Engineer: The residue that stands out on this target, the DUF551 domain-containing protein from Alphaproteobacteria, is a loop glutamate that faces a row of arginines on our binder. These are the two chains, the binder being a 94-residue minibinder.

Target: MITAKYIPWEPIATLPEDRKDGRRLLLWEIDVPVIGRWDSGRESWEDPESMHVLEEVTHWADINPPV

Starting binder: MSKLERSIAEVRRIVENFSLDDFERVANELIRKNGSASIVEIMGNVNAVLRRKVRSLILGYEDPKERDELGLAFSRIARERIKALAARFLKALS

Co-folded model of the target and the binder:
């Protein structure tokens, strides 16, 4: 079922430090959602498949909310 | 044409060949797995599918600057394609 369900987007500045552990998150990159992770080595958001840097990330949400 | 330019062209071909039917398949799989999906979740998973299709091309570069250049080209091409497909998908539902 396709829904108009609310994604609980939070500004990226509110991200808790424990979310920077390399887990996958739903990120808002410029004007589309992407699945990304924090790269502590470059201190930047990255694509977990190719490890290339993401552009302007402004919001985050957890991927695996309780069902 | 340089190796990097050929890789960007191949990325564009892969992304632009991703069809509305492919988008719908990702949507249906996400709904099957989770019971429901929002358009935002579908778009994020489509982005992930496309990343997997180009992963080996990007990781084929040892130079991090070239990997980032190809990866950014991918992200820009994919963003436009995903927005266009999402708009068509939503229109088909109305």
């Amino acid at each position: 079922m396709i829904t108009a369900k609310y994604i609980p987007w939070e500004p990226i500045a509110t991200l808790p430090e424990d979310r920077k552990d390399g887990r996958r998150l739903l990120l808002w990159e410029i004007d589309v959602p992407v699945i990304g992770r924090w790269d502590s080595g470059r201190e930047s958001w990255e694509d977990p498949e190719s490890m290339h840097v993401l552009e302007e990330v402004t919001h985050w949400a957890d991927i695996n909310p309780p069902v | 044409m340089s190796k990097l330019e050929r890789s960007i062209a191949e990325v564009r071909r892969i992304v632009e060949n991703f069809s509305l039917d492919d988008f719908e398949r990702v949507a249906n799989e996400l709904i099957r797995k989770n019971g429901s999906a929002s358009i935002v979740e579908i778009m994020g998973n489509v982005n992930a599918v496309l990343r997997r299709k180009v992963r080996s091309l990007i990781l084929g570069y040892e130079d991090p600057k070239e990997r980032d250049e190809l990866g950014l080209a991918f992200s820009r091409i994919a963003r436009e394609r995903i927005k266009a497909l999402a708009a068509r998908f939503l229109k088909a539902l109305s």

Which glutamate is it, and what surrounds it?

Analyst: It is the target's E49. The binder's R52 and R55, both on helix 3, form salt bridges with it, and R51 packs against it while pairing with the target's D47. Further along helix 3, V40 and M43 lie on the target's strand residue P33, and N47's side chain hydrogen-bonds to P33's backbone. Helix 4 adds more charge pairs: R76 with E55, R79 with E29 and E55, K83 with D31, and D68 with R42. At the far edge, I31, F89 and L93 cover the target's I2. Everything here is computed, structures and outcomes alike: a model's score for the predicted interface sets each verdict, and no assay has been done.

Engineer: Start with a double variant, K53->M on helix 3 and F89->Y on helix 4. What happens to the parent's contacts?

Analyst: The pair is predicted to be neutral, so the parent stays as it is. K53 has no lasting contact with the target, and neither does M53. F89 rests on the target's I2, and Y89 does the same. Tyrosine keeps the aromatic ring, which probably explains why that contact survives.

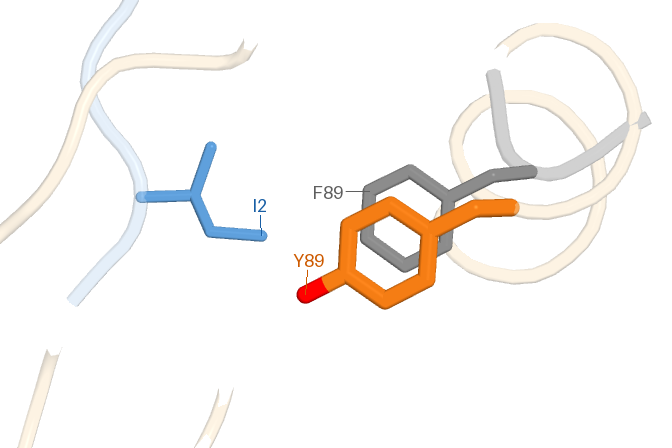
Close-up of F89->Y beside the target's I2, with the old side chain in gray, the new one in orange and the target in blue. Dashes in these pictures mark polar contacts in a single prediction; some don't hold up in repeat predictions, and the text doesn't count them.

Engineer: Next, R76->A and F89->A, both on helix 4. One removes a charge, the other a ring.

Analyst: The calculation sees no real change, and the parent is kept. R76 forms a salt bridge with the target's E55, and F89 covers I2; neither alanine holds a lasting contact. Elsewhere, the binder's I42 now reaches I2 and R79 packs on D31, which may make up for part of the loss. Because the two came together, an opposing pair of effects can't be excluded.

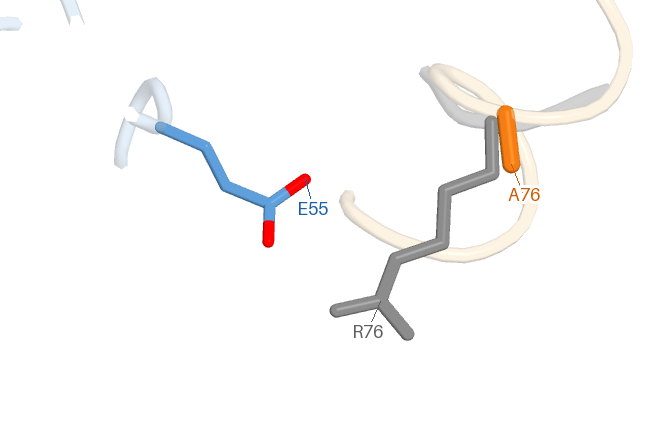
Close-up of R76->A, with the target's E55 drawn.

Engineer: Now G71->L and L93->I on helix 4. G71 sits opposite the target's H52, and L93 lies on I2.

Analyst: This variant is a poorer predicted binder, so the parent carries on. In the parent, G71's backbone hydrogen-bonds to H52. For the variant, the model doesn't settle on a reliable arrangement of the two chains, so its contacts can't be read. Leucine is far bulkier than glycine and may crowd that spot, but this pair alone can't say which replacement matters.

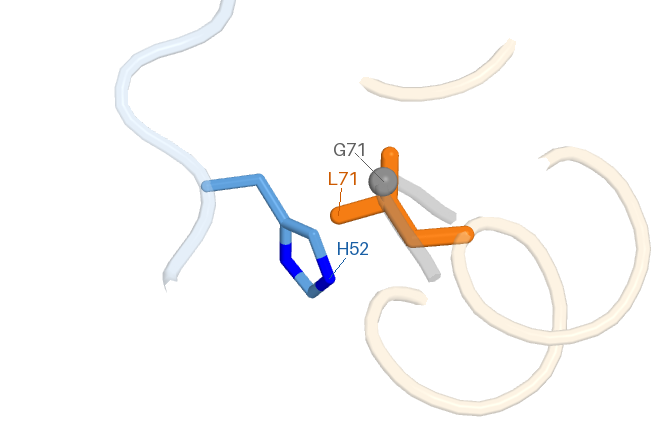
Close-up of G71->L, with the target's H52 drawn.

Engineer: Take G35->Y alone. It is in the loop before helix 3, where the binder's backbone meets the target's M1.

Analyst: The predicted effect is close to nil, and the parent is unchanged. G35 and Y35 both make the same backbone-to-backbone hydrogen bond with M1. That bond doesn't use the side chain, which likely explains why such a large change in size matters so little. The new ring finds no target residue of its own.

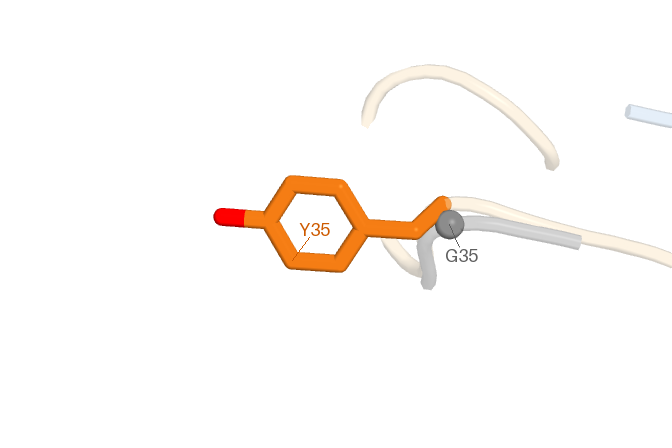
Close-up of G35->Y, where no target residue is close enough to be drawn.

Engineer: Then R79->W and F89->L, on helix 4. R79 seems to be a busy residue.

Analyst: It is, and this variant is strongly disfavored by the calculation; the parent remains. R79 forms salt bridges with the target's E29 and E55 and packs on I30 and V32. The variant has no dependable predicted pose, so nothing firm can be said about W79 or L89. Tryptophan carries no charge to answer two glutamates, which is a likely part of the cause, though F89->L came with it.

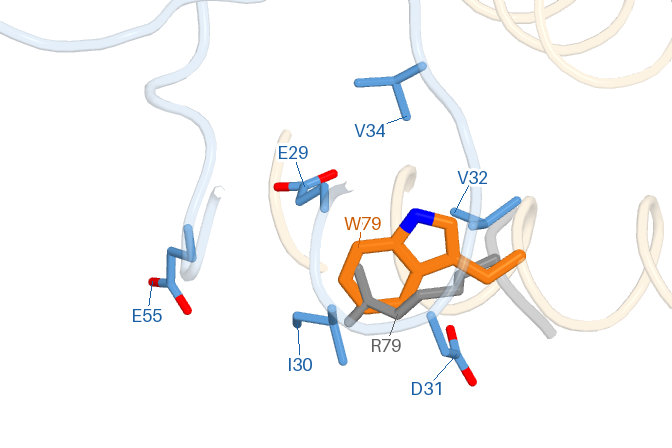
Close-up of R79->W, with the target's E29, I30, D31, V32, V34 and E55 drawn.

Engineer: What about I31->L on helix 2 with L59->Y on helix 3? I31 covers the target's M1 and I2, and L59 rests on S50.

Analyst: Together they are predicted to diminish binding, and the parent is retained. L31 holds M1 and I2 just as I31 does. Y59 only grazes E49, S50 and M51, where L59 packed on S50. Two contacts are also lost elsewhere: R55 no longer packs on E49, and D68 loses its hydrogen bond to V53's backbone. The contacts point more toward position 59, but they don't prove it.

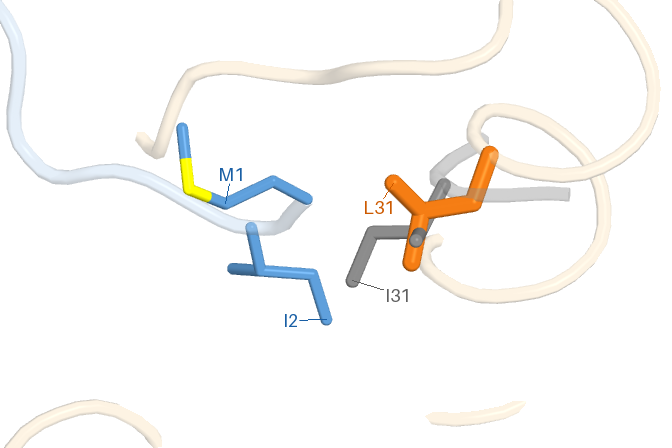
Close-up of I31->L, with the target's M1 and I2 drawn.

Engineer: F74->M, alone, on helix 4. The phenylalanine sits near the target's D47 and H52.

Analyst: This is predicted to be strongly beneficial, and F74->M joins the parent. Oddly, the contacts hardly explain it: both F74 and M74 only brush D47 and H52. Methionine is slimmer and more flexible than phenylalanine and may simply fit better, but that is a guess. The one other change, the binder's E80 coming near the target's D31, puts like charges together and wouldn't be expected to help.

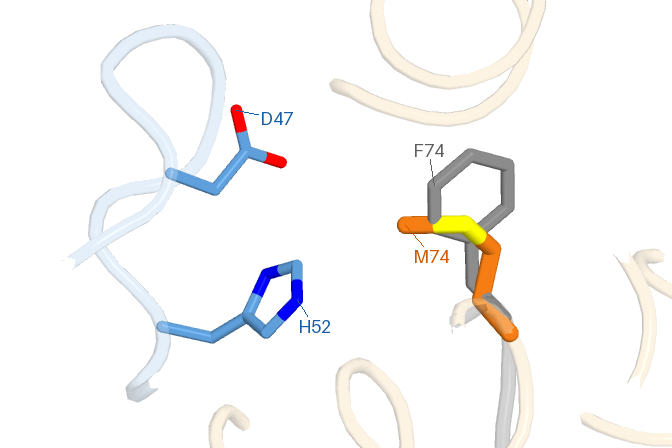
Close-up of F74->M, with the target's D47 and H52 drawn.

Engineer: With M74 in the parent, try K91->E near the end of helix 4. It reverses a charge.

Analyst: Predicted neutral, so the parent doesn't change. Neither K91 nor E91 has a lasting contact with the target. A charge swap presumably matters little where there is no partner to gain or lose.

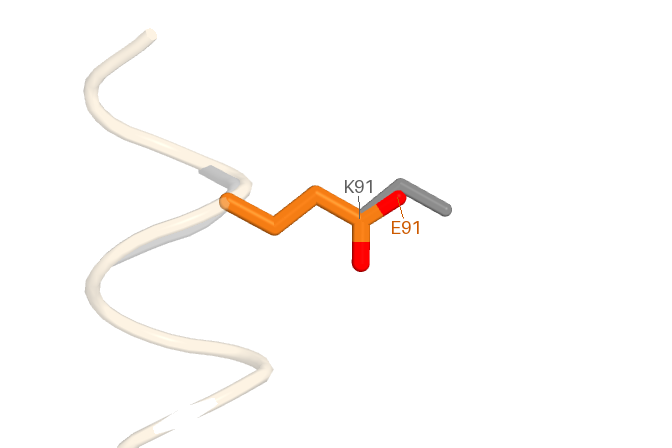
Close-up of K91->E, where no target residue is close enough to be drawn.

Engineer: Now two small residues on helix 3 grow together, G44->T and A48->L. They face the target's strands and the loop around E49.

Analyst: The predicted effect is positive, and both replacements enter the parent. G44 only skims L26, P33 and I35, while T44 packs on all three. A48 just touches I35, while L48 packs on E49. The added side chain surface probably helps, even though V40 loses W9, E41 loses its packing on I7 and N47 loses V34. How much each replacement contributes is unknown.

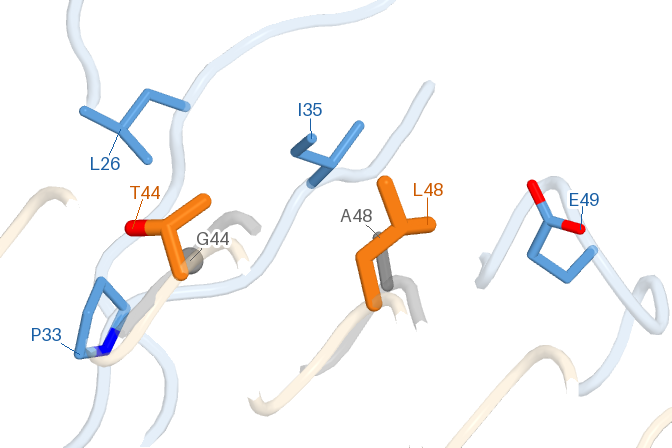
Close-up of G44->T and A48->L, with the target's L26, P33, I35 and E49 drawn.

Engineer: On that new parent, I42->T and R52->H, both on helix 3. R52 is one of the arginines at E49.

Analyst: This one is a poorer predicted binder, and the parent holds. R52 packs on E49 and forms a salt bridge with it, despite sitting near the target's like-charged R24. H52 of the binder merely touches E49. I42 and T42 both make only light contact with I2. L48 also loses E49, and R51 loses its packing on D47. The weaker charge pairing at E49 is a reasonable suspect, though I42->T isn't cleared.

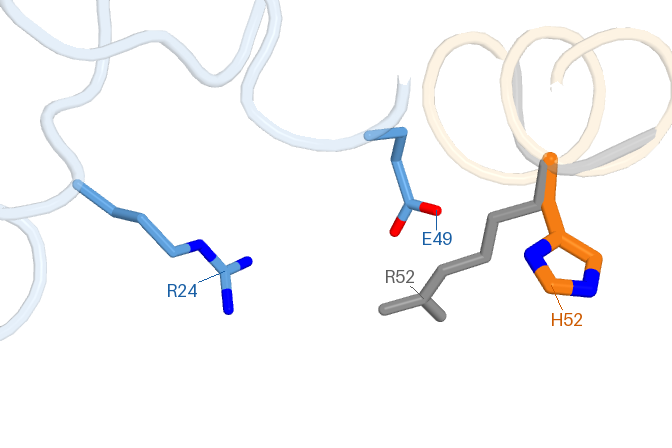
Close-up of R52->H, with the target's R24 and E49 drawn.

Engineer: S38->A in the loop before helix 3, with M74->L on helix 4?

Analyst: The pair is disfavored by the calculation, so the parent stands. A38 still packs on the target's K5, as S38 does. L74 keeps a light touch on H52 but loses the one M74 has on D47. Those are small differences for a plain drop, and the contacts don't show which replacement is responsible.

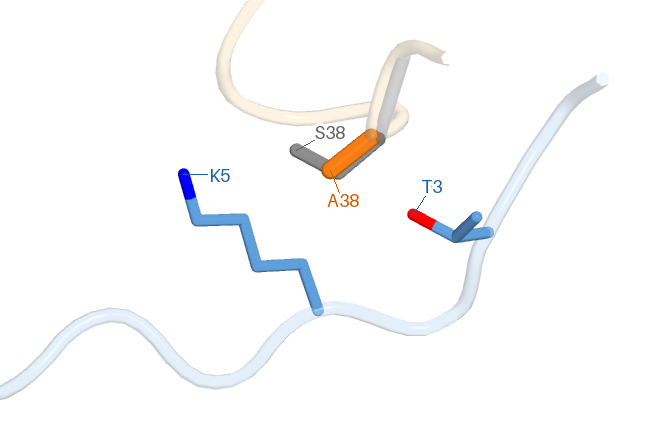
Close-up of S38->A, with the target's T3 and K5 drawn.

Engineer: Two charges change next on helix 3: E41->I, opposite the target's K5, and R55->E, opposite E49.

Analyst: A large negative effect is predicted, and the parent is kept. E41 gives up its salt bridge with K5, and I41 packs on I7 instead. R55 has a salt bridge with E49, whereas E55 of the binder sets one negative charge against another. That repulsion is probably costly, and R52 loses its packing on E49 as well. The share due to E41->I can't be separated.

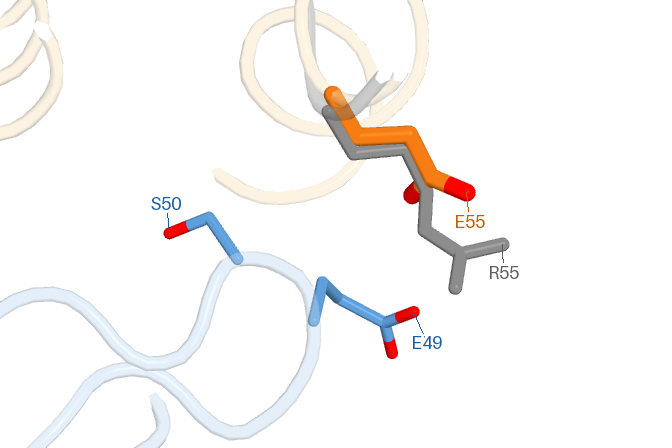
Close-up of R55->E, with the target's E49 and S50 drawn.

Engineer: S36->K in the loop by M1, and R51->L on helix 3. R51 now pairs with both E29 and D47.

Analyst: Binding is predicted to diminish, and the parent is unaltered. K36 still covers M1 and adds T3. L51 has no charge for E29 or D47, though it packs on D47 and E49. N47 loses its hydrogen bond to P33's backbone, and both R52 and R55 stop packing on E49. It is tempting to blame the lost salt bridges, but that needs a test of position 51 alone.

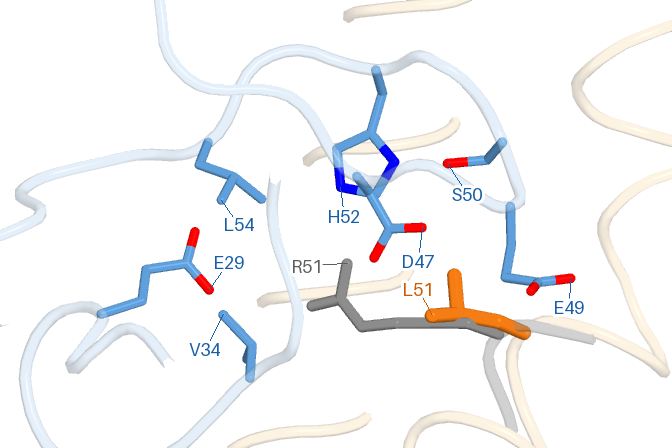
Close-up of R51->L, with the target's E29, V34, D47, E49, S50, H52 and L54 drawn.

Engineer: I42->A and R55->K, on helix 3. This time the charge at 55 keeps its sign.

Analyst: The calculation calls it neutral, and the parent goes on unchanged. K55 packs on E49 and keeps the salt bridge, as R55 does. A42 loses only a light touch on I2. Beside R55->E, this suggests that a positive charge is what position 55 needs, and that lysine can supply it.

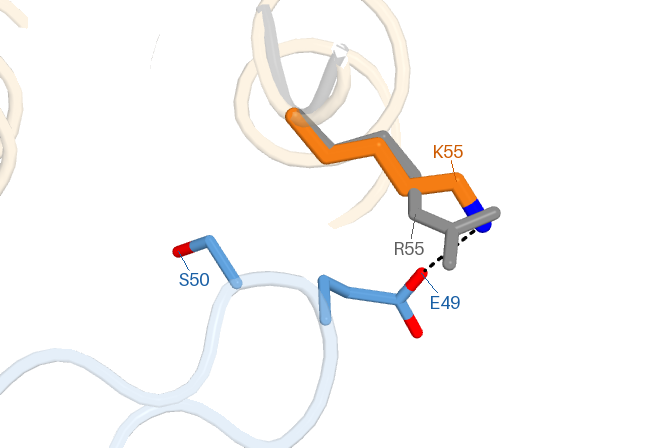
Close-up of R55->K, with the target's E49 and S50 drawn.

Engineer: R51->G, alone. Does that settle the question about R51?

Analyst: In part. The variant is predicted to be about equal to the parent, which stays. G51 loses the salt bridges with E29 and D47 and only grazes D47, E49 and S50. N47's bond to P33's backbone goes too. So neither loss is enough to explain the drop with S36->K and R51->L; either K36 or the leucine itself may be to blame. Here L48 gains I35 and P48, and T44 gains V34, which may compensate.

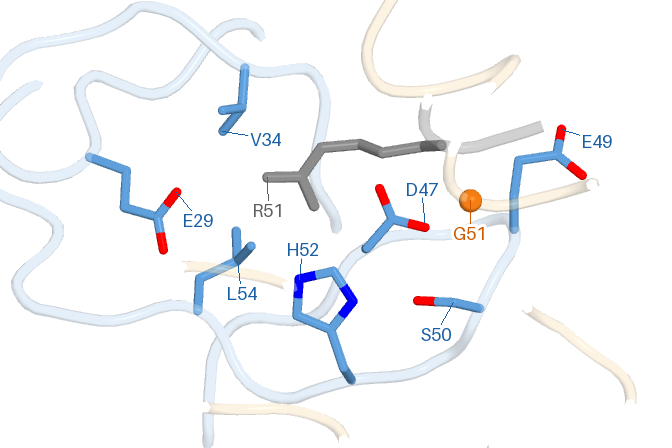
Close-up of R51->G, with the target's E29, V34, D47, E49, S50, H52 and L54 drawn.

Engineer: Back to helix 4 with R79->D, a single replacement that reverses the charge.

Analyst: It is predicted to be deleterious, and the parent persists. D79 still packs on I30, D31 and V32, and even hydrogen-bonds to the backbone of D31 and V32. But the salt bridges with E29 and E55 are gone, and the new acid sits close to the target's D31. Like charges there likely outweigh the new hydrogen bonds.

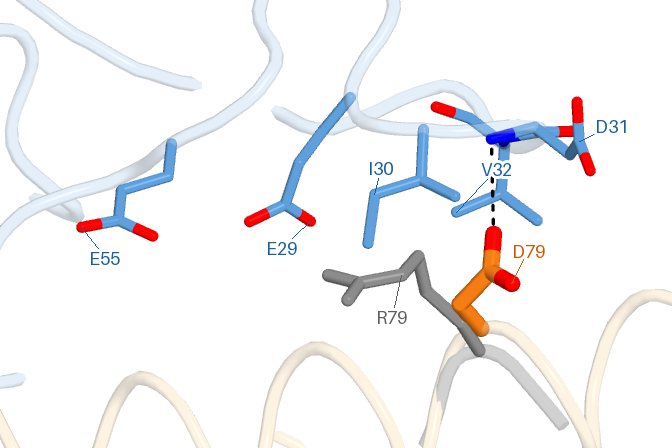
Close-up of R79->D, with the target's E29, I30, D31, V32 and E55 drawn.

Engineer: M43->H on helix 3, where methionine lies on V32 and P33?

Analyst: This is a much poorer predicted binder, and the parent is untouched. H43 still packs on V32 and P33, so the contact itself isn't lost. Histidine is more polar, probably a worse match for that greasy patch. N47 again loses P33's backbone, but R51->G showed the same loss at no predicted cost.

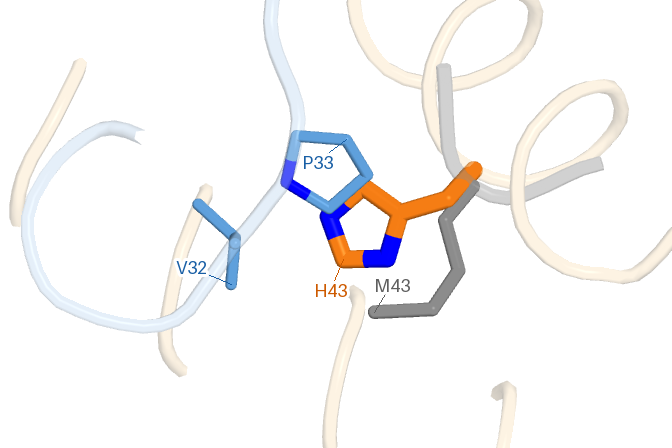
Close-up of M43->H, with the target's V32 and P33 drawn.

Engineer: And G71->V alone, at the glycine facing H52?

Analyst: The predicted effect is strongly negative, so the parent keeps its glycine. V71 packs on H52, but the hydrogen bond from the backbone of residue 71 disappears. I58 and L59 also lose S50, and R51 loses V34. Added bulk probably disturbs the close approach, and here no second replacement shares the blame.

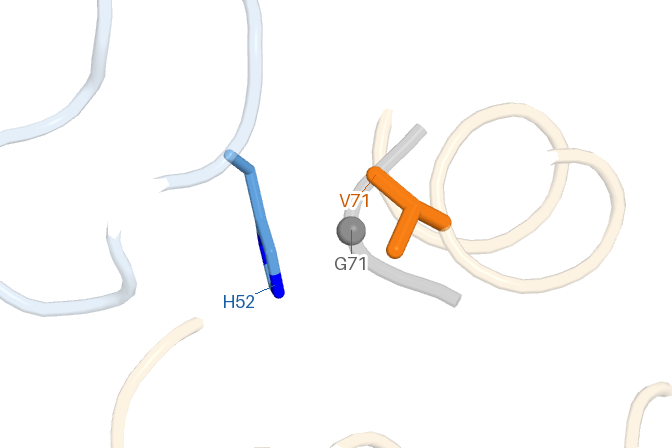
Close-up of G71->V, with the target's H52 drawn.

Engineer: Which design comes out on top?

Analyst: The parent carrying G44->T, A48->L and F74->M, predicted to be a far better binder than the start.

Final binder: MSKLERSIAEVRRIVENFSLDDFERVANELIRKNGSASIVEIMTNVNLVLRRKVRSLILGYEDPKERDELGLAMSRIARERIKALAARFLKALS

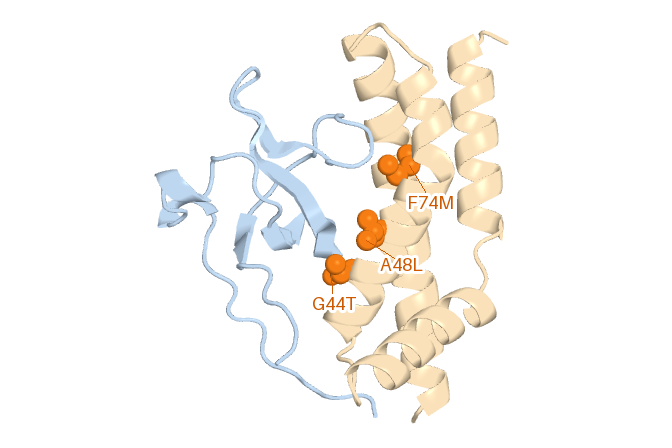
The whole final complex, with the target in pale blue, the binder in pale orange and the side chains that differ from the start as orange spheres.

Engineer: So what does this target want from a binder?

Analyst: The predictions favor positive charge facing its acidic residues. Position 79 wants arginine for E29 and E55; aspartate is disfavored there, and tryptophan was part of a much poorer pair. Position 55 wants arginine or lysine for E49, and a glutamate there is best avoided. Arginine looks preferable to histidine at 52, though that was tested only alongside I42->T. Not every charge pair counts equally: R51 can become glycine at no predicted cost, and R76->A was neutral in a pair.

Against the strand residues V32 and P33, methionine suits position 43 and histidine doesn't. Threonine at 44 and leucine at 48 are favored as a pair, filling space beside L26, P33, I35 and E49. Position 74 prefers methionine to phenylalanine, for reasons the contacts don't reveal; leucine there is doubtful.

Position 71 should stay glycine, so that its backbone can meet H52 without a bulky side chain in the way. Positions 35 and 91 look free to vary, and 89 accepted tyrosine and alanine within neutral pairs. All of this is a guide to what the model prefers; whether any of these designs really binds is still unknown.